Researcher: The target is acyl carrier protein from Bacillus: MEDSLSKAVLDIISSFDGVNIGSEQVDFNKQLINYGVDSITFIKIIVKIENEFKIEIDDSVLNQNSLSTIQNIVKYLKNNVHEGRI

The starting nanobody, numbered sequentially along its chain, is: QVQLVESGGGLVQAGGSLRLSCAASGFTRLPDAMGWYRQAPGKEREFVAAIRTRGGSTYYADSVKGRFTISRDNAKNTVYLQMNSLKPEDTAVYYCAVIQLDLYYGDEFKDYWGQGTQVTVSS

Here is the predicted structure of the unmutated complex.
């Protein structure tokens, strides 16, 4: 379940032009901006996550920039998506 | 028919202020985000500012942070860009943009653009 959630998040993020995650060992703690995720791409990632997982991410989370790594996003989803969606 | 109508551009002296508006219509659901890009002569179009429809989180290019403020009137589906302390380097055509996930065409984003409004900052 956790592996499938991480895979889903990676698939979403890597689907955008200009994002360079690499093909081998992914560093889940690296800042998204260092993978090529600019402000517009970040907004698109959030929208796609909300649609895929049927959630609404609180603006307090987004305003504090607390979803700045793959690990932060996966951890947020684990805490906020608890049913068998994944 | 999607329509984005920009207004508020013009000629202003350095140090001055302008307020841009963009009204969006013809969307079947609220846009996911709205924002502004700009393009100066001979340069690539660049991001200026954006605001999410839900929650109202805002994003700014480093070059405008502290000088420009984006805001949104959700009831009118309108976004505003307050531009203060304008510099000649801010001279560009400013484009309103809507970012929307297209749920009917393969879950791809569809970006909508206005025709642009000229902002000219003279020294």
């Amino acid at each position: 379940m956790e592996d499938s959630l991480s895979k889903a998040v990676l698939d979403i993020i890597s689907s955008f032009d200009g994002v360079n995650i690499g093909s081998e060992q992914v560093d889940f703690n690296k800042q998204l901006i260092n993978y090529g995720v600019d402000s517009i791409t970040f907004i698109k990632i959030i929208v796609k996550i909300e649609n895929e997982f049927k959630i609404e991410i609180d603006d307090s989370v987004l305003n504090q920039n607390s979803l700045s790594t793959i690990q932060n996003i996966v951890k947020y989803l684990k805490n906020n998506v608890h049913e068998g969606r994944i | 028919q999607v329509q984005l109508v920009e207004s508020g551009g013009g000629l202003v002296q350095a140090g001055g202020s302008l307020r841009l508006s963009c009204a969006a219509s013809g969307f079947t659901r609220l846009p996911d985000a709205m924002g502004w890009y700009r393009q100066a002569p001979g340069k690539e179009r660049e991001f200026v500012a954006a605001i999410r429809t839900r929650g109202g989180s805002t994003y700014y290019a480093d070059s405008v942070k502290g000088r420009f403020t984006i805001s949104r009137d959700n009831a009118k589906n309108t976004v505003y860009l307050q531009m203060n302390s304008l510099k000649p380097e801010d001279t560009a055509v400013y484009y309103c943009a809507v970012i929307q996930l297209d749920l009917y065409y393969g879950d791809e984003f569809k970006d909508y653009w206005g025709q642009g409004t000229q902002v000219t900052v003279s020294s």

Modeller: All structures and outcomes here come from computed predictions, not measurements.

Researcher: Is binding enhanced by the nanobody replacements R52S, I99V, L103G and F109Y?

Modeller: No, predicted binding is greatly diminished. In the starting design, our first reference, binder R52 forms a salt bridge with target E50, while binder I99, L103 and F109 meet the target helix spanning I40 to N51. The variant has no reliable pose, so the cause is unclear.

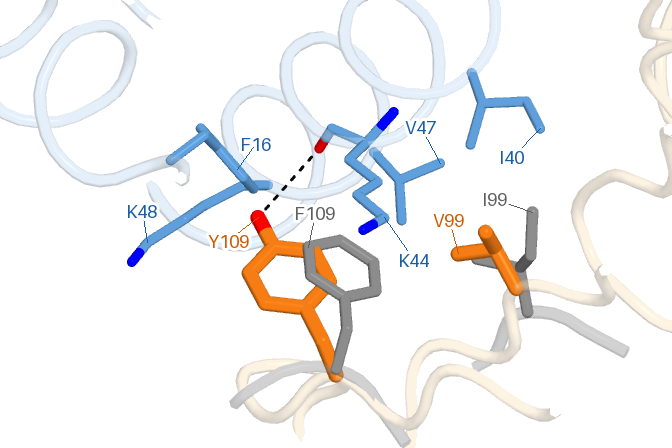
F109Y and I99V, with old side chains gray, new ones orange, and target residues, including F16, I40 and K44, blue. Only one of the repeated predictions is pictured each time, with dashes for its possible hydrogen bonds; a bond that most other predictions lack is treated as absent in the text.

Researcher: Can A50P, R54E, S57D and D107N be regarded as beneficial?

Modeller: No, they are predicted to be detrimental. Binder R54 pairs with target E50, and binder S57 lies near target D59. The new contacts are uncertain, but added acids may be repelled there.

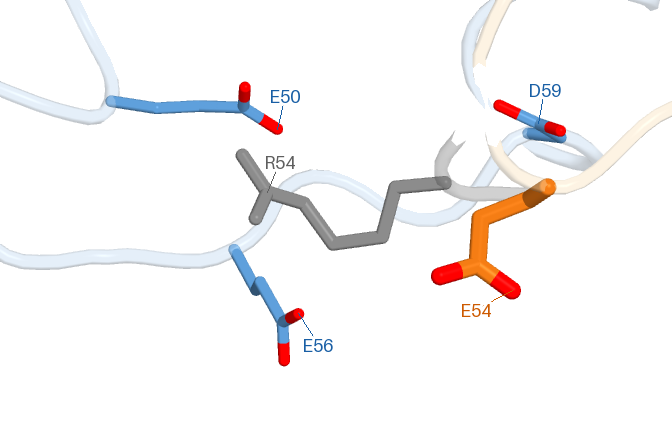
R54E beside target E50, E56 and D59.

Researcher: Are R54S, I99V, L101Y and F109W likely to harm binding?

Modeller: No, they are predicted to be neutral, and the reference stays. Binder S54 lacks the salt bridge to target E50, but V99, Y101 and W109 preserve most of the old packing. New contacts, including binder A33 against target I43, may compensate.

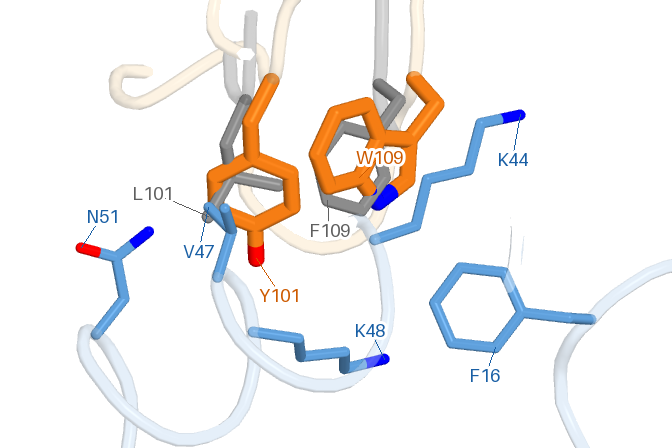
F109W and L101Y with target F16, V47 and N51.

Researcher: Do R52I, G55E, Q100L and D107N render the binder less effective?

Modeller: Yes, less effective in the prediction, with no dependable pose. Isoleucine cannot reproduce binder R52's salt bridge to target E50, and G55E may put an acid near target D59, though neither is tested alone.

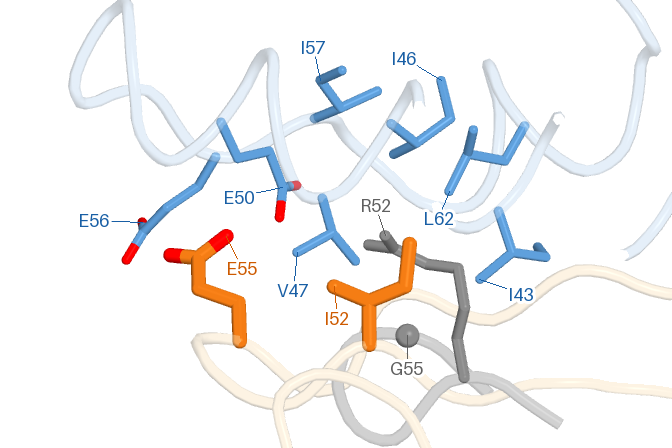
R52I and G55E with target I43, E50 and E56.

Researcher: Imagine a version differing from the reference only by R52F and G55P. How would its affinity compare?

Modeller: Its predicted affinity is higher, and it becomes the reference. In CDR2, binder R52 and R54 both lose their salt bridges to target E50, but the new F52 rests against target I43, I46, V47 and L62. Covering this hydrophobic patch plausibly outweighs the exposed charge pairs. Binder G55 only grazes target D59, whereas P55 meets target E56 and may stiffen the loop. Framework Y37 also gains hydrogen bonds to target S39 and the I40 backbone.

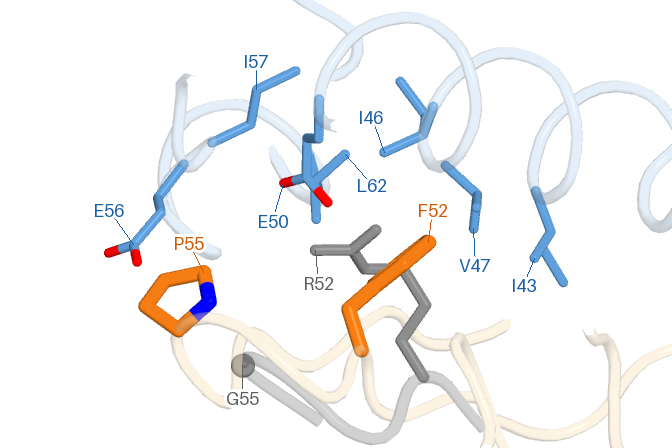
R52F and G55P with target I43, I46, V47, E56 and L62.

Researcher: With F52R and P55K, would you call the binder stronger or weaker?

Modeller: Weaker, as modelled. Binder R52 and K55 form salt bridges with target E50 and E56, but the aromatic packing and binder Y37's hydrogen bonds disappear. Charge pairing seems a poor substitute.

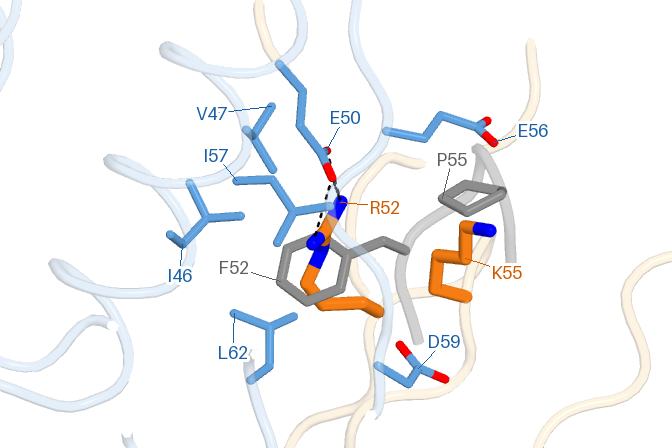
F52R and P55K near target E50 and E56.

Researcher: Is binding enhanced by F52R, P55R, Y104S and D107N?

Modeller: No, it is predicted to diminish. The arginines pair with target E50 and E56, and D107N removes a negative charge near target E52. Those gains apparently cannot offset losses that include the ring's contacts with target I43, I46 and V47.

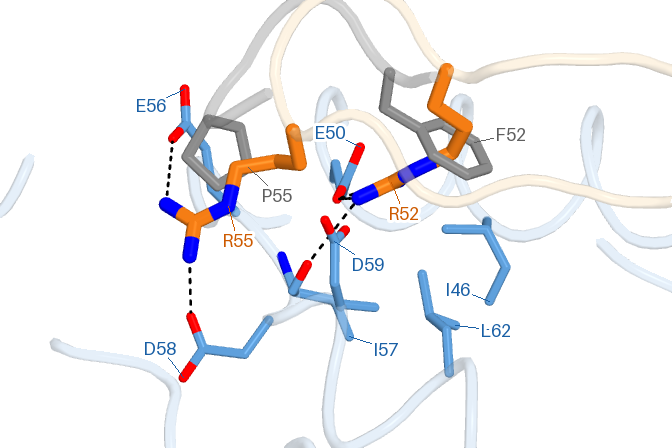
F52R and P55R with target E50, E56 and I57.

Researcher: Can D32N, F52I, P55H and E108R be considered beneficial?

Modeller: No, they are predicted to be strongly detrimental. Binder I52 retains target I43 and I46 but no longer lies against V47 or L62, suggesting that isoleucine covers too little. Binder H55 adds a hydrogen bond to target E50, while binder Y37 loses its own.

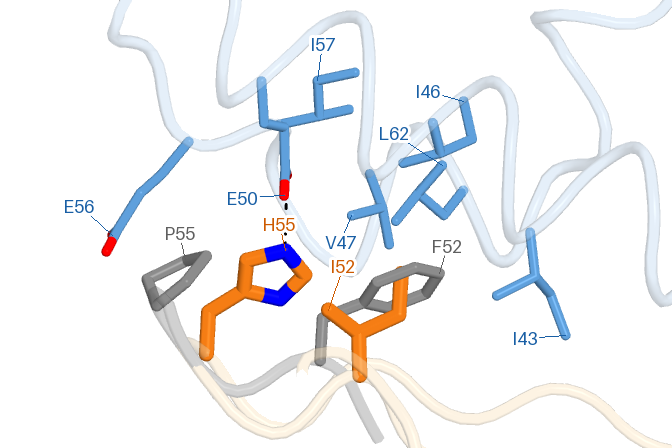
F52I and P55H with target I43, I46 and E50.

Researcher: Are S57L and Y59H likely to be harmful?

Modeller: Yes, very harmful in the prediction. Binder S57 hydrogen-bonds to the target's I57 backbone, and binder Y59 lies against target F42, L62 and N63. The variant cannot be placed reliably, but losing serine's small polar side chain or shrinking the ring could matter.

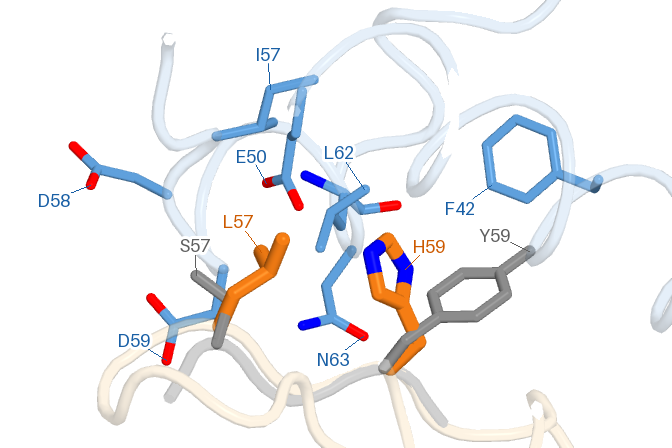
Y59H and S57L, overlaid on the reference pose, with target F42, I57 and L62.

Researcher: Do F52I and P55Q make the binder less effective?

Modeller: Yes, it is modelled as far less effective. Binder I52 again covers only target I43 and I46, while binder Q55 trades proline's contact with target E56 for a hydrogen bond to E50. Hydrophobicity without reach may be insufficient, though proline is lost too.

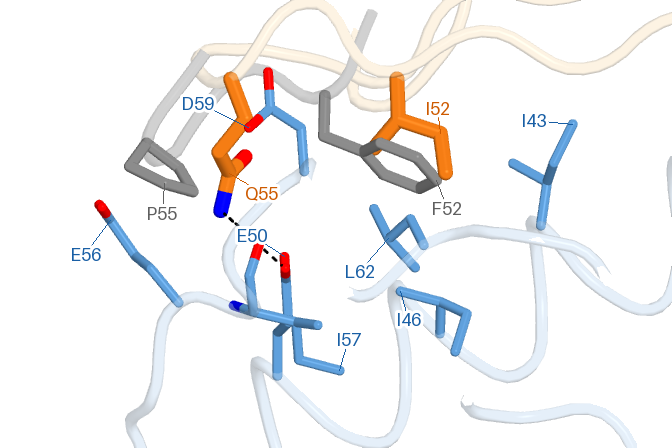
F52I and P55Q beside target I43, I46 and E50.

Researcher: Suppose only D32N and F109D are introduced. How would affinity compare?

Modeller: Predicted affinity is much lower. Binder F109, in CDR3, nestles among target F16, K44, V47 and K48. No trustworthy pose emerges, but aspartate probably cannot replace that nonpolar surface, even with lysines nearby.

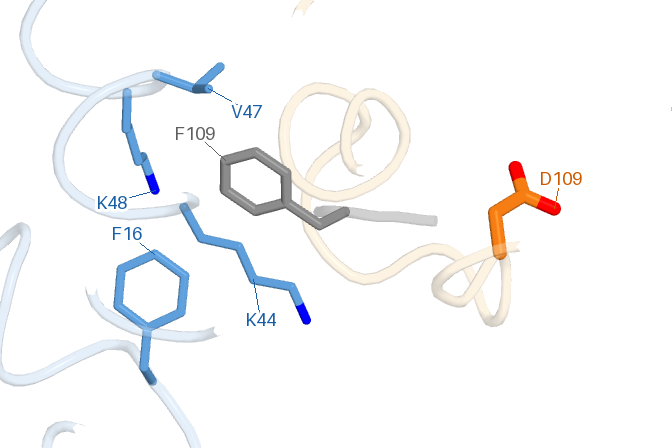
F109D, overlaid on the reference pose, with target F16, K44, V47 and K48.

Researcher: Would T58N and F109L give a stronger or weaker binder?

Modeller: Weaker, by prediction. Binder L109 keeps phenylalanine's partners, but binder N58 loses threonine's backbone hydrogen bond to target N63. Binder P55 and S57 also lose contacts, so a disturbed CDR2 may contribute.

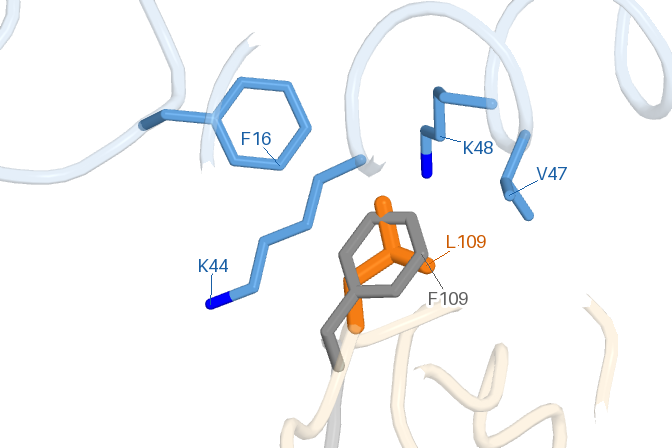
F109L among target F16, K44, V47 and K48.

Researcher: Do P55R and D107N enhance binding?

Modeller: No, computed binding is diminished. Binder R55 adds a salt bridge to target E56, but binder S57 loses its hold on target I57 and D59. With binder F52 retained, this hints that proline supports the loop's shape, although D107N could contribute.

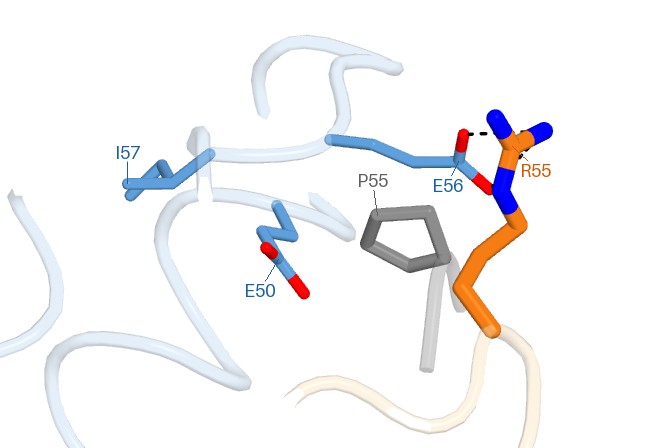
P55R near target E50, E56 and I57.

Researcher: Can F52I, P55R, Y105L and E108R be regarded as beneficial?

Modeller: No, the modelled effect is detrimental. Binder R55 forms salt bridges with target E56 and D58, yet binder I52 merely brushes the patch that phenylalanine covers. Binder positions 105 and 108 make no steady contact before or after.

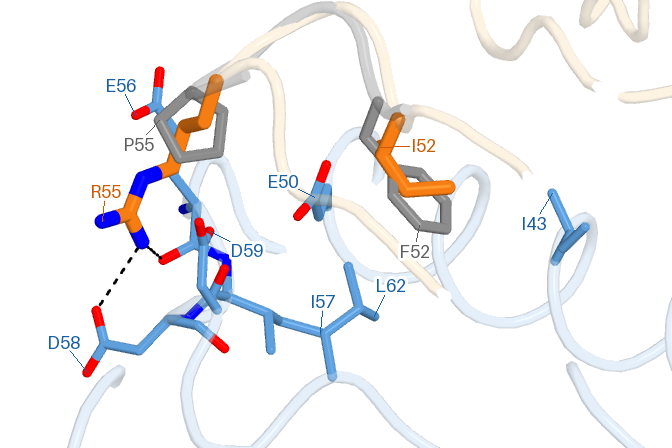
F52I and P55R with target I43, E56 and D58.

Researcher: Are Y59K and F109M likely to harm binding?

Modeller: No, the prediction is neutral, and neither is kept. Binder K59 still lies against target F42 and L62, adding a hydrogen bond to the latter's backbone, and binder M109 retains phenylalanine's partners. Long, flexible side chains can apparently stand in for these rings.

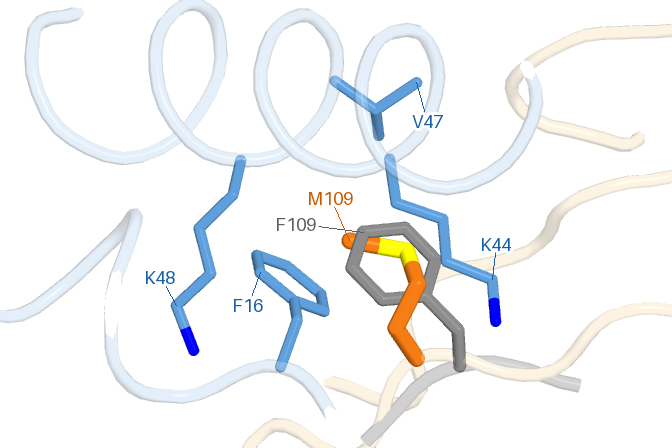
F109M among target F16, K44, V47 and K48.

Researcher: Do F52M and F109D render the binder less effective?

Modeller: Yes, much less effective in the prediction, with no reliable pose. Both rings leave their hydrophobic patches. F109D also features in an earlier large decline, so methionine's own effect is unknown.

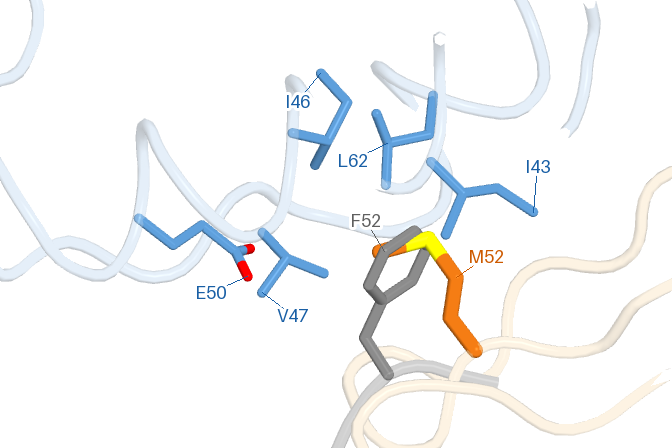
F52M with target I43, I46, V47 and L62.

Researcher: Imagine the reference with M34L, T53V, G106D and D111T. How would its affinity compare?

Modeller: Predicted affinity is higher, and all four are kept. D111T gives up a salt bridge to target K44, while binder Y37 and W113 settle against target I40. The other replaced residues make no steady target contact, so the contacts do not fully explain the gain.

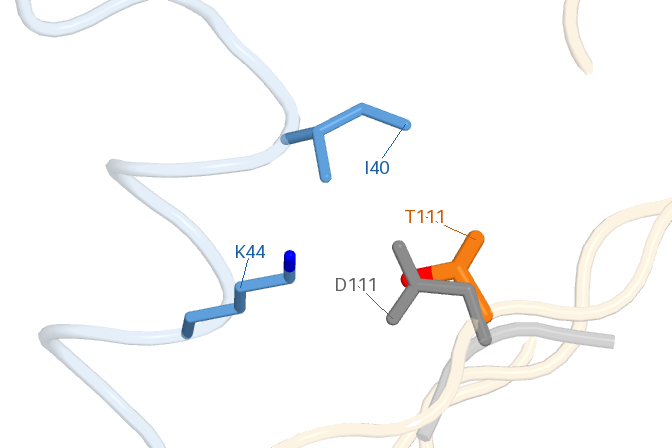
D111T beside target I40 and K44.

Researcher: Which design is best overall?

Modeller: The one carrying R52F, G55P, M34L, T53V, G106D and D111T. It is predicted to bind far better than the start, with moderate confidence in its interface: QVQLVESGGGLVQAGGSLRLSCAASGFTRLPDALGWYRQAPGKEREFVAAIFVRPGSTYYADSVKGRFTISRDNAKNTVYLQMNSLKPEDTAVYYCAVIQLDLYYDDEFKTYWGQGTQVTVSS

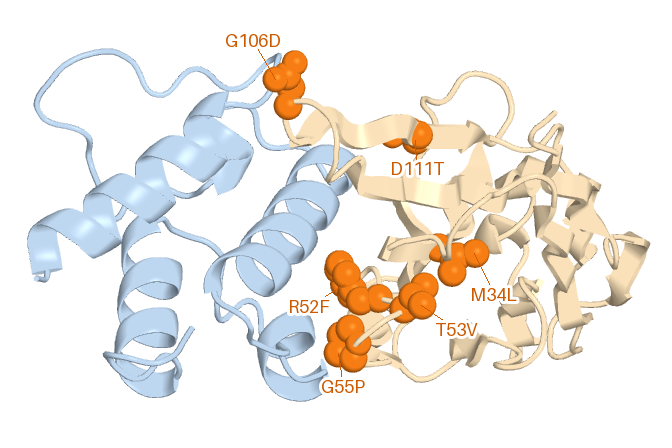
The final complex, with the target pale blue, the binder pale orange and side chains differing from the start as orange spheres.

Researcher: What does this target want from a binder?

Modeller: The predictions favor broad nonpolar coverage of the target helix around I43 and V47. That means phenylalanine at binder position 52, paired with proline at 55, and a large hydrophobic residue at 109, where methionine and tryptophan appear tolerated in combinations. They favor keeping binder S57 and T58 for hydrogen bonding, a side chain at 59 that reaches target F42 and L62, and framework Y37, F47 and W113 around target S39, I40 and I43.

They disfavor variants with isoleucine at binder 52 or aspartate at 109, and those exchanging F52 or P55 for salt bridges to the target's acidic edge. Since the replacements come in groups, each single-position preference remains an inference.